# Reshaping a nanobody against SKIP19

The target is the F-box protein SKIP19 from Arabidopsis thaliana: MASSSSPPAAMEVGESTNWTELPPELTSAILHRLGAIEILENAQKVCRSWRRVCKDPSMWRKIDMHNLGDLDDMDYNLEIMCRHAVDRSQGGLVDIGIWYFGTVDLLNYIAHRSSNLRSLRLIRCSQITDDGFVEAVVKLPLEELELSYCSFSVESLRVVGQCCLNMKTLKLNKHPQKENDDDALAIAETMPKLRHLQLCGNGLSDTGLNAILDNCSNLEHLDLRRCFNVNLVGDLQKRCFESVKVVRHPNDSIHDIDIGSSEDEDPYDFSDIDLMSGDDDFEGYYDFSGASDFSDYDQFDF

The starting binder is a 119-residue nanobody: QVQLQESGGGLVQAGGSLRLSCAASGRTFDYYAMGWYRQAPGKEREFVATISSGGSTYYADSVKGRFTISRDNAKNTVYLQMNSLKPEDTAVYYCAADWGSEYEDYDYWGQGTQVTVSS

A model of the two together, with the target as the first chain:
């Protein structure tokens, strides 16, 4: 199989377009839409021009390690690949997402080399201890944190809020929980600057929600999907819609959230497709003009 | 901390042989392409050989048939067996590693080892 990624629109444009001869600025705009795996396995092997863009540290300010979670079936090791991607950022990493394979050692590697990290997203990372998470994260100037389908304690959340004083975005997604306001109270106590809060599946009650509204006065987006212990009616409903610009209701559709049930769905084959199809049509093979100066990495070894 | 350390260089008579080694540390390099480059005094660094993570090899025309690149993943090490050496092979030899097997601009480089071939 060809190791290159091409825009989804290549079928109609490919006959007259040589992707290897695009201006660097246009190449960069196309490649910024790809995740780290696609860049390292495919895009950087297309041609020297694409390779040069993929090596630029500016391409690695944001690292997206989205994957299918089938780690034993891969031809490569995602943890090692992630360390390589972090190295390419040359200290300029500001946003990283890690799905499934995250470990304490990897978090420490990232934290030591990425002093300006503003956004950390951990999705289904079951191997990270509370102590390891806290130790790594308190050193970082985080403004955005996602913890989706991870098992961190409320104490860890509280410490993060106490140390990361500029937290603006928190996504804390879980399978629907029994009534429990601990997360909501920790958020209200420690994260007054929040503008965006997603609590899909949280156990908070009306009491916890009122605490958040009392203390997070800058809140612009509030996502309560699958928060089945909140009864968003009457005075509370009025309070939410008067204080917050966008509110998602407990029973609203969750088609755009990574559902963490391993029994129900594979993680995010559709997210990779959605990312690519949501921007441009660039699936397919890269067009080389005749006998170009390079070939697909796999074919080079002839 | 990733580190590549070359060894095995030295002085040898034309027609002789040397074996260079490059020990990698800081992570496993099983998934990396590994390669050798060289730089003679007053010249630009030039490609010598590369070996992919899957074991596929590629050589510069000037060394084909004389040099053999190999790897031992258990030791995290890549080798360059250099036979039928010529005075033109005199250079500092650098080990390099990258996620692809492209012939230039590898991400990691060693310090180099001197090879001198006397006529």
């Amino acid at each position: 199989m060809a190791s290159s990624s091409s825009p989804p629109a290549a079928m109609e444009v490919g006959e007259s377009t040589n992707w290897t001869e695009l201006p660097p600025e246009l190449t960069s705009a196309i490649l910024h839409r790809l995740g780290a795996i696609e860049i390292l396995e495919n895009a950087q092997k297309v041609c020297r021009s694409w390779r040069r863009v993929c090596k630029d540290p500016s391409m690695w300010r944001k690292i997206d390690m989205h994957n299918l979670g089938d780690l034993d079936d891969m031809d490569y090791n995602l943890e090692i690949m992630c360390r390589h991607a972090v190295d390419r950022s040359q200290g300029g990493l500001v946003d990283i997402g890690i799905w499934y394979f995250g470990t304490v050692d990897l978090l420490n590697y990232i934290a030591h080399r990425s002093s300006n990290l503003r956004s950390l997203r951990l999705i289904r990372c079951s191997q990270i201890t509370d102590d390891g998470f806290v130790e790594a994260v308190v050193k970082l100037p985080l403004e955005e944190l996602e913890l989706s389908y991870c098992s961190f304690s409320v104490e860890s959340l509280r410490v993060v809020g106490q140390c990361c004083l500029n937290m603006k975005t928190l996504k804390l997604n879980k399978h629907p929980q029994k009534e429990n306001d601990d997360d909501a109270l920790a958020i209200a106590e420690t994260m007054p600057k929040l503008r965006h809060l997603q609590l899909c599946g949280n156990g908070l009650s009306d009491t916890g929600l009122n605490a958040i509204l009392d203390n997070c006065s800058n809140l612009e987006h509030l996502d309560l999907r699958r928060c089945f212990n909140v009864n968003l009616v009457g005075d509370l409903q009025k309070r939410c819609f008067e204080s917050v610009k966008v509110v998602r209701h407990p029973n609203d559709s969750i088609h755009d959230i990574d559902i963490g049930s391993s029994e129900d769905e594979d993680p995010y084959d559709f997210s990779d497709i959605d990312l690519m199809s949501g921007d441009d049509d660039f699936e397919g093979y890269y067009d080389f003009s005749g006998a170009s100066d390079f070939s697909d990495y796999d074919q080079f070894d002839f | 901390q990733v580190q590549l350390q070359e060894s095995g260089g030295g002085l040898v008579q034309a027609g002789g042989s040397l074996r260079l080694s490059c020990a990698a540390s800081g992570r496993t390099f099983d998934y990396y392409a590994m390669g050798w480059y060289r730089q003679a005094p007053g010249k630009e660094r030039e490609f010598v050989a590369t070996i992919s993570s899957g074991g596929s090899t590629y050589y510069a025309d000037s060394v084909k048939g004389r040099f053999t690149i190999s790897r031992d993943n258990a030791k995290n090490t890549v080798y360059l067996q250099m036979n039928s050496l010529k005075p033109e092979d005199t250079a500092v030899y650098y080990c390099a590693a990258d996620w692809g097997s492209e012939y230039e601009d590898y991400d990691y480089w060693g310090q180099g080892t001197q090879v001198t071939v006397s006529s």

Numbering is sequential along each chain and follows no antibody scheme. The site is mostly helical and rich in positive charge. In the binder's CDR3 loop, D98, E104, D105 and D107 form salt bridges across target R48, R51, K55 and R88, while binder W99 lies against target L40, I80, M81 and H84. CDR1 covers the surface around target I80.

Every structure and every change in binding described here is computed rather than measured.

## 1. R27->F

Binder R27, in CDR1, rests against target R83, forms a salt bridge with target D87 and hydrogen-bonds to target Y109. With phenylalanine there, predicted affinity is far lower, and the starting design remains the running best.

The variant cannot be placed reliably on the target. A likely cause is that phenylalanine supplies neither arginine's charge nor its hydrogen-bond donors.

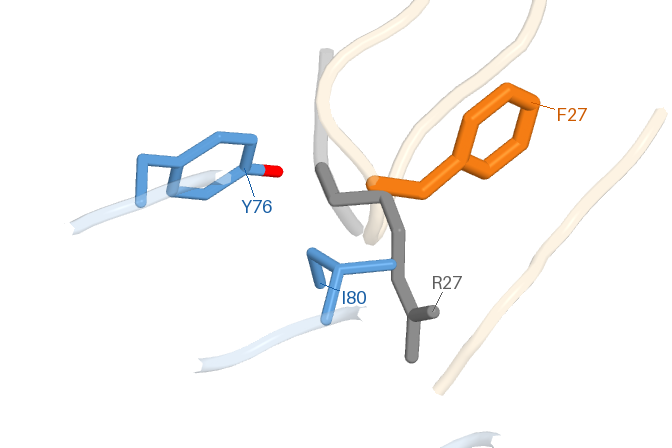
R27->F near target Y76 and I80, with the old binder laid onto the new pose, the old side chain gray, the new one orange and target residues blue. Here and below, any dashes link polar atoms that lie close in one sampled model; some don't hold up in repeat predictions, and the text doesn't count them.

## 2. T28->E, Y58->N, G100->D, E102->S

Binder T28 touches target I80, and binder Y58 has no stable contact. Binder G100 grazes target Q44, K45 and R51, and binder E102 grazes target K45. Predicted affinity is higher, making this the running best.

The new D100 settles against target K45, whose backbone gains a hydrogen bond from binder Y103. The other new residues make little or no contact. Aspartate may suit this basic patch, but no replacement can be credited alone.

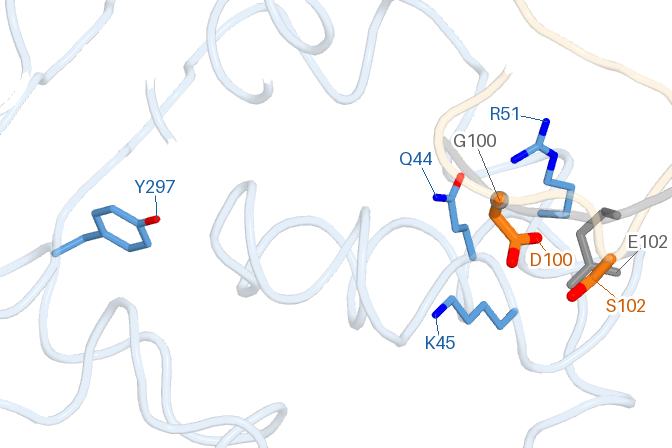
G100->D and E102->S with target Q44, K45, R51 and Y297.

## 3. G26->E, E28->T, S53->R

Binder G26 and S53 have no lasting partners, and binder E28 only brushes target I80. The combination lowers predicted affinity and is dropped.

The restored T28 touches target I80. Binder R53 pairs with target E41 but sits near the like-charged target K45, and binder R27 loses its bridge to target D87. The repulsion and the lost bridge may outweigh the new pair.

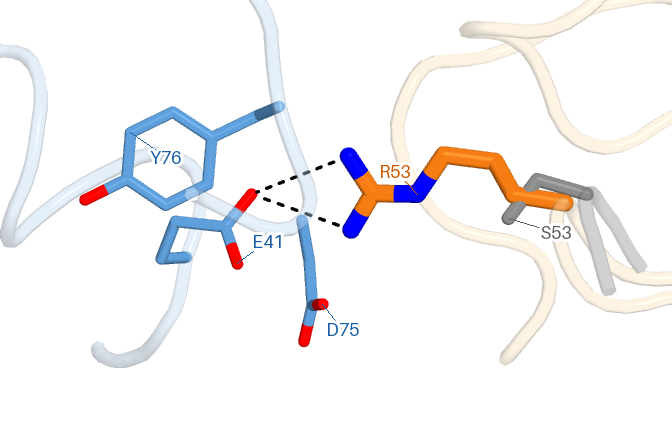
S53->R with target E41, D75 and Y76.

## 4. Y31->W, N58->Y

Binder Y31 lies against target Y76, N77 and I80, while binder N58 has no steady partner. Predicted affinity is probably lower, so the running best stands.

Tryptophan touches the same residues, suggesting that its larger ring adds little. Binder Y58 stays unengaged, and binder R27 loses touch with target I80.

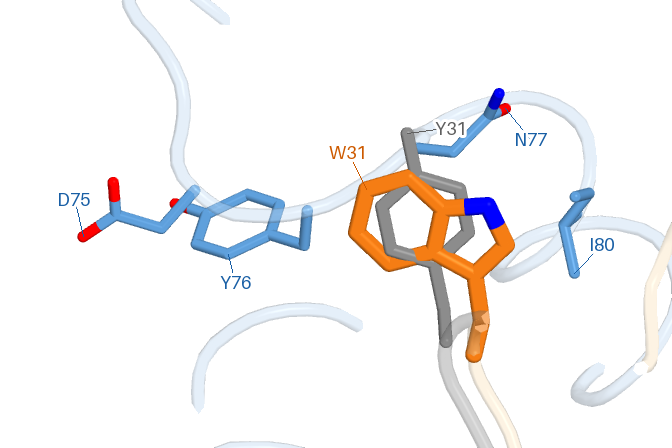
Y31->W with target D75, Y76, N77 and I80.

## 5. S53->R, S101->L

Neither binder S53, in CDR2, nor S101, in CDR3, holds a target contact. This step probably lowers predicted affinity and is set aside.

Binder R53 again bridges to target E41, and the leucine finds no partner. Binder Y103 loses its hold on target K45, so leucine may unsettle the loop.

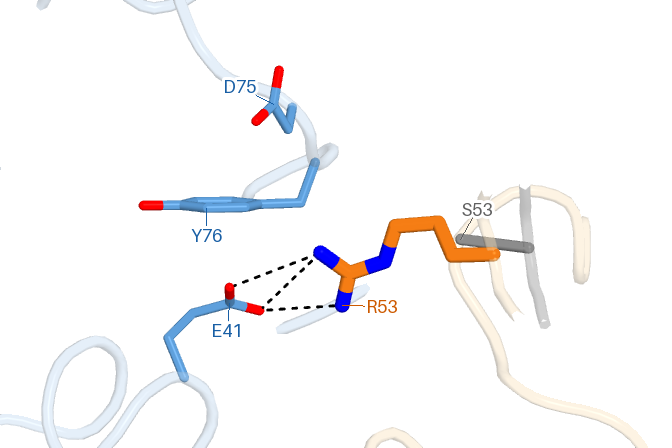
S53->R beside target E41, D75 and Y76.

## 6. S53->R, S101->A

The same unengaged serines change, now with alanine at 101. Predicted affinity is about the same, and neither replacement is kept.

The bridge to target E41 forms without evident benefit, and binder Y103 keeps its contacts. Only position 101 differs from step 5, so alanine seems easier to accommodate than leucine.

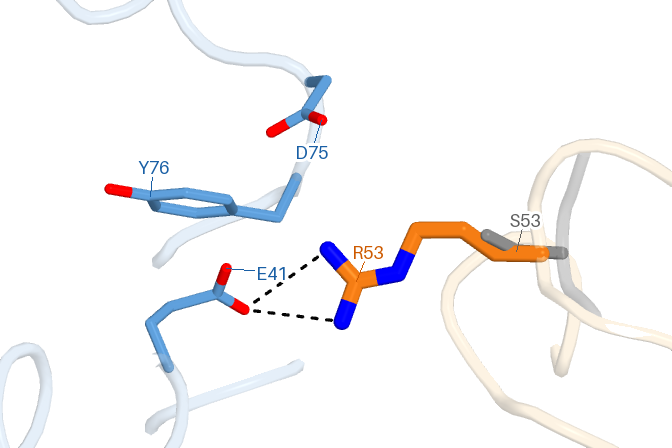
S53->R and the nearby target E41, D75 and Y76.

## 7. E104->Y

Binder E104 forms a salt bridge with target R48. Tyrosine gives slightly lower predicted affinity, so glutamate stays.

The neutral ring makes no stable contact. Binder D98 and D100 gain bridges to target K55 and R51 respectively, which may soften the loss.

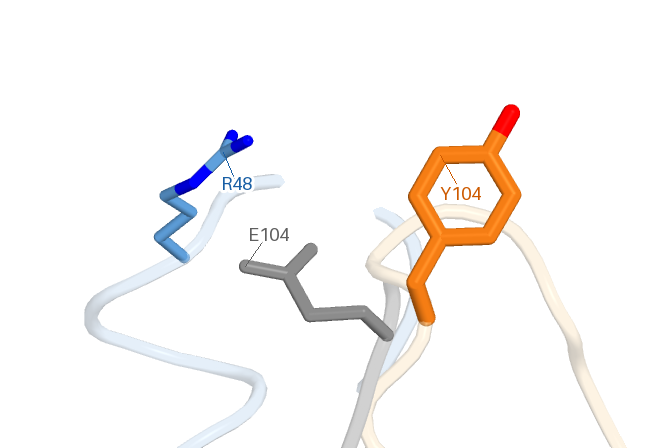
E104->Y with target R48.

## 8. G26->E, Y106->F

Binder G26 has no steady contact, and binder Y106 skims target R51 and K55. Predicted affinity comes out higher, and both replacements join the running best.

Binder E26 forms a salt bridge with target R83 and leans on target Y109, while binder F106 only grazes target K55. Binder D98 and D100 also gain bridges. The new pair at position 26 is a plausible contributor, though it is not isolated here and did not form in step 3.

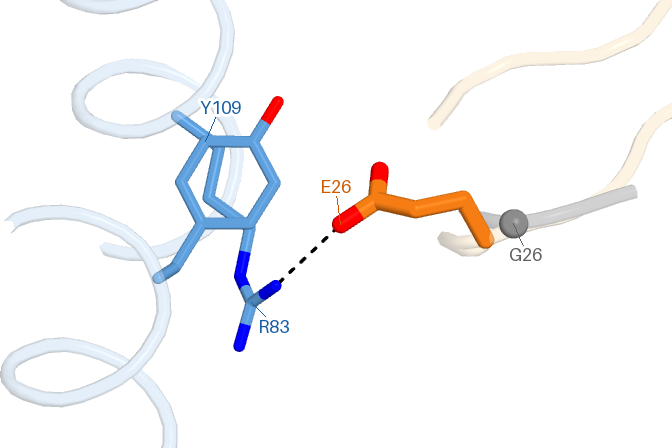
G26->E with target R83 and Y109.

## 9. D30->K, S102->P

Binder D30 lacks a partner, and binder S102 brushes target K45. Predicted affinity hardly moves, leaving the running best in place.

The lysine stays unengaged. Proline rests against target K45 while binder D100 loses that contact, so gains and losses may cancel.

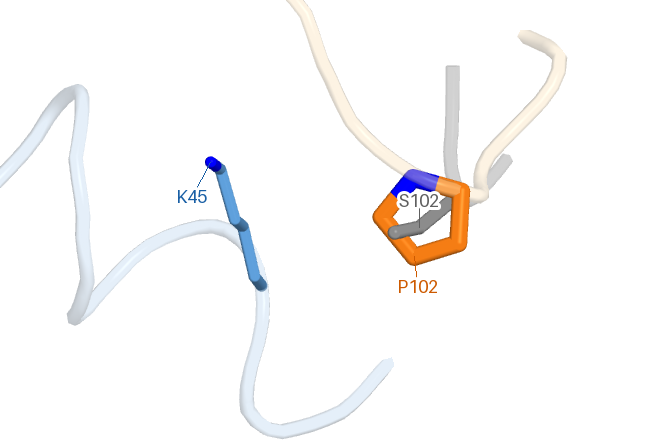
S102->P with target K45.

## 10. S101->T

Binder S101 makes no lasting contact. With threonine, predicted affinity is essentially unchanged, and serine is retained.

Threonine touches and hydrogen-bonds to target R51, but a backbone hydrogen bond between binder D100 and that arginine disappears. This looks like an even trade.

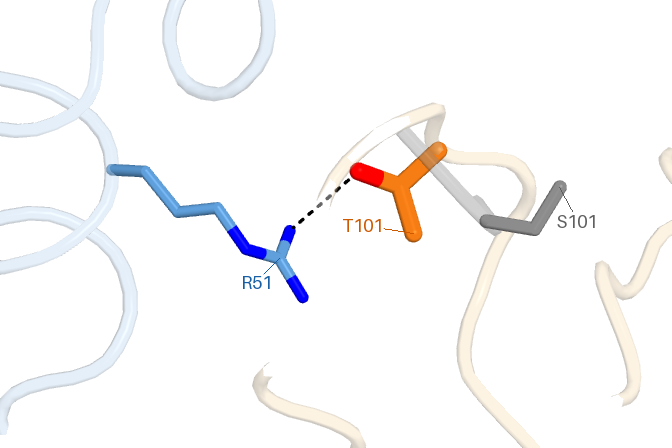
S101->T with target R51.

## 11. E26->G, N58->Y, F106->Y

Binder E26 engages target R83 and Y109, binder N58 has no partner, and binder F106 grazes target K55. The result is lower predicted affinity, and the variant is discarded.

Glycine loses the glutamate's contacts, while the tyrosines change little at the interface. This supports a role for binder E26 without isolating it.

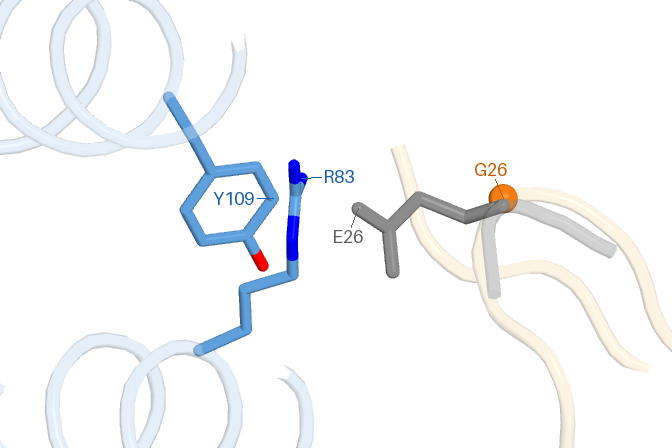
E26->G with target R83 and Y109.

## 12. S53->R, S101->T, E104->G

Of these binder residues, only E104 has a steady partner, target R48. Predicted affinity is lower, so nothing carries forward.

The arginine pairs with target E41, and the threonine now touches target F302. However, glycine cannot bridge to target R48, and binder E26 loses target R83 and Y109. Those losses probably outweigh the gains.

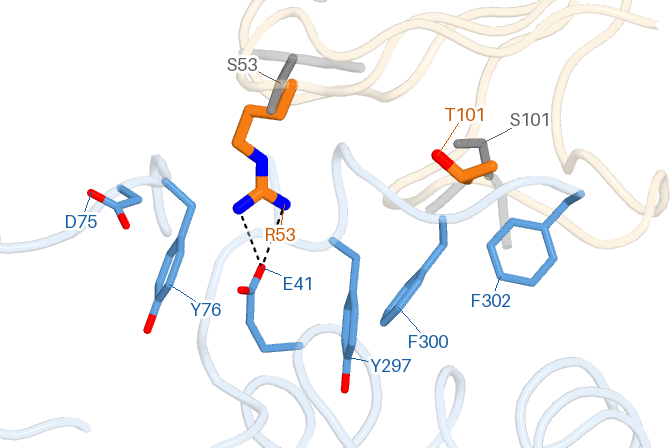
S101->T and S53->R with target residues including E41, Y297, F300 and F302.

## 13. S53->R, G54->S, S101->T, S102->P

Binder S53, G54 and S101 have no stable contacts, and binder S102 skims target K45. Together the replacements give slightly higher predicted affinity and a new running best.

Binder R53 bridges to target E41, binder T101 hydrogen-bonds to target R51, and binder P102 rests on target K45. Binder S54 stays unengaged. Binder W99 gains target Y76, while binder D100 gives up target K45 and R51. Small contributions may add up, perhaps helped by proline stiffening the loop.

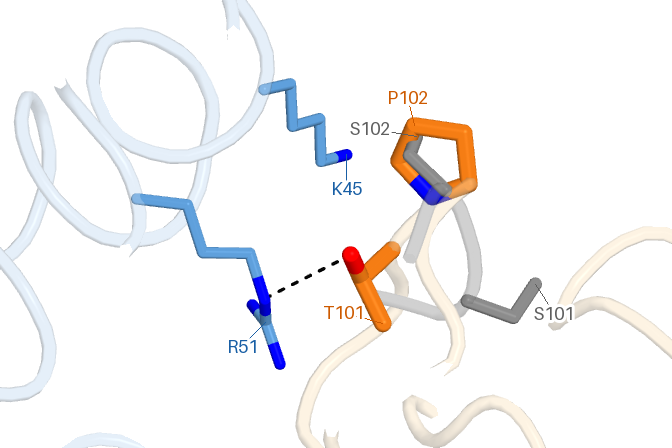
S102->P and S101->T with target K45 and R51.

## 14. S54->G, W99->S, Y103->S

Binder S54 has no partner. Binder W99 covers target L40, Y76, I80, M81 and H84 and hydrogen-bonds to target E41. Binder Y103 lies along target K45, C47, R48 and R51, hydrogen-bonding to the target backbone. Predicted affinity is far lower, and the running best is unchanged.

Binder S99 and S103 hydrogen-bond to target Q44 and R48 respectively, but the pose shifts and binder E26 and R27 lose their salt bridges. Serines are probably too small to replace the rings' broad packing, though the individual costs cannot be separated.

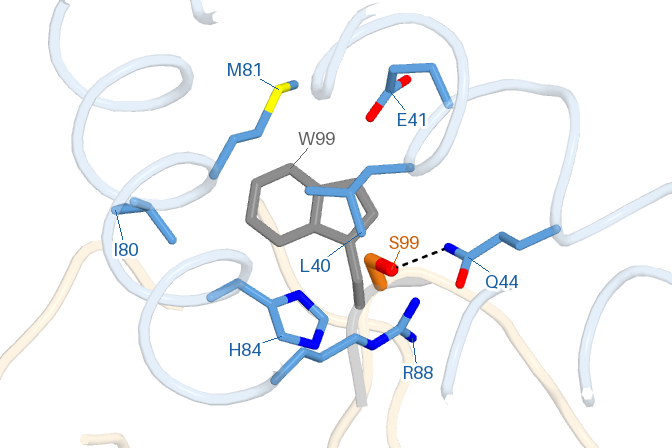
W99->S with target L40, E41, Q44, I80, M81, H84 and R88.

## 15. D30->K, A33->T, S52->T

None of these binder residues touches the target steadily. Predicted affinity stays about level, and the replacements are not adopted.

The new side chains find no partners either, which may explain the indifference, although binder Y32 loses contact with target I80.

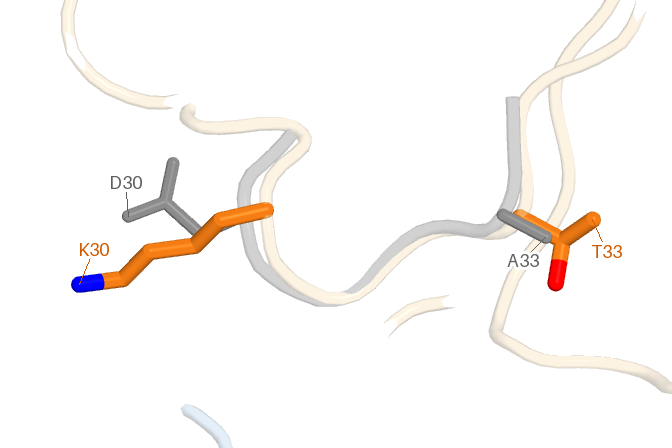
D30->K and A33->T, with no target residue close enough to draw.

## The resulting design

The overall best carries the replacements from steps 2, 8 and 13, and its predicted affinity is far higher than the starting design's: QVQLQESGGGLVQAGGSLRLSCAASEREFDYYAMGWYRQAPGKEREFVATISRSGSTNYADSVKGRFTISRDNAKNTVYLQMNSLKPEDTAVYYCAADWDTPYEDFDYWGQGTQVTVSS

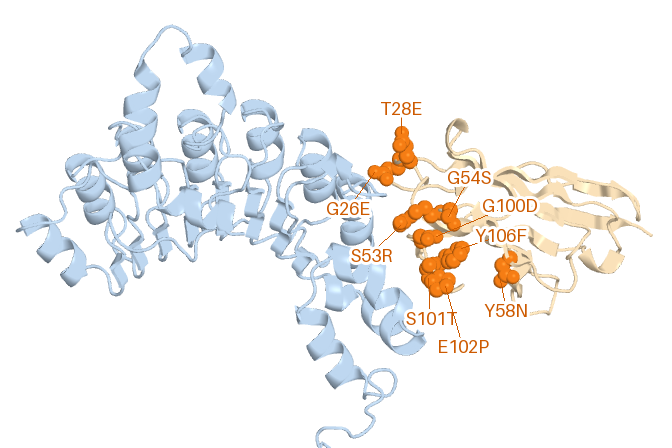
The final complex, with the target pale blue, the binder pale orange and side chains that differ from the start as orange spheres.

## What SKIP19 wants from a binder

The predictions favor aromatic packing surrounded by matched charges. Binder W99 covers the largely hydrophobic patch around target L40, I80 and M81, and binder Y103 lies beside target K45 and C47. Binder Y31, Y32 and Y108 extend the packing around target I80 and H84.

Acidic side chains at binder positions 98, 104, 105 and 107 suit the basic cluster of target R48, R51, K55 and R88. In CDR1, the predictions favor glutamate at 26, facing target R83, and arginine at 27, facing target D87. Binder R53, T101 and P102 bring a slight predicted gain only as a group with S54.

The changes to avoid are phenylalanine at binder position 27, shrinking W99 and Y103 together, removing the acids at 26 or 104, and probably leucine at 101. A new contact deserves a check of the whole interface, since it often comes with a loss elsewhere.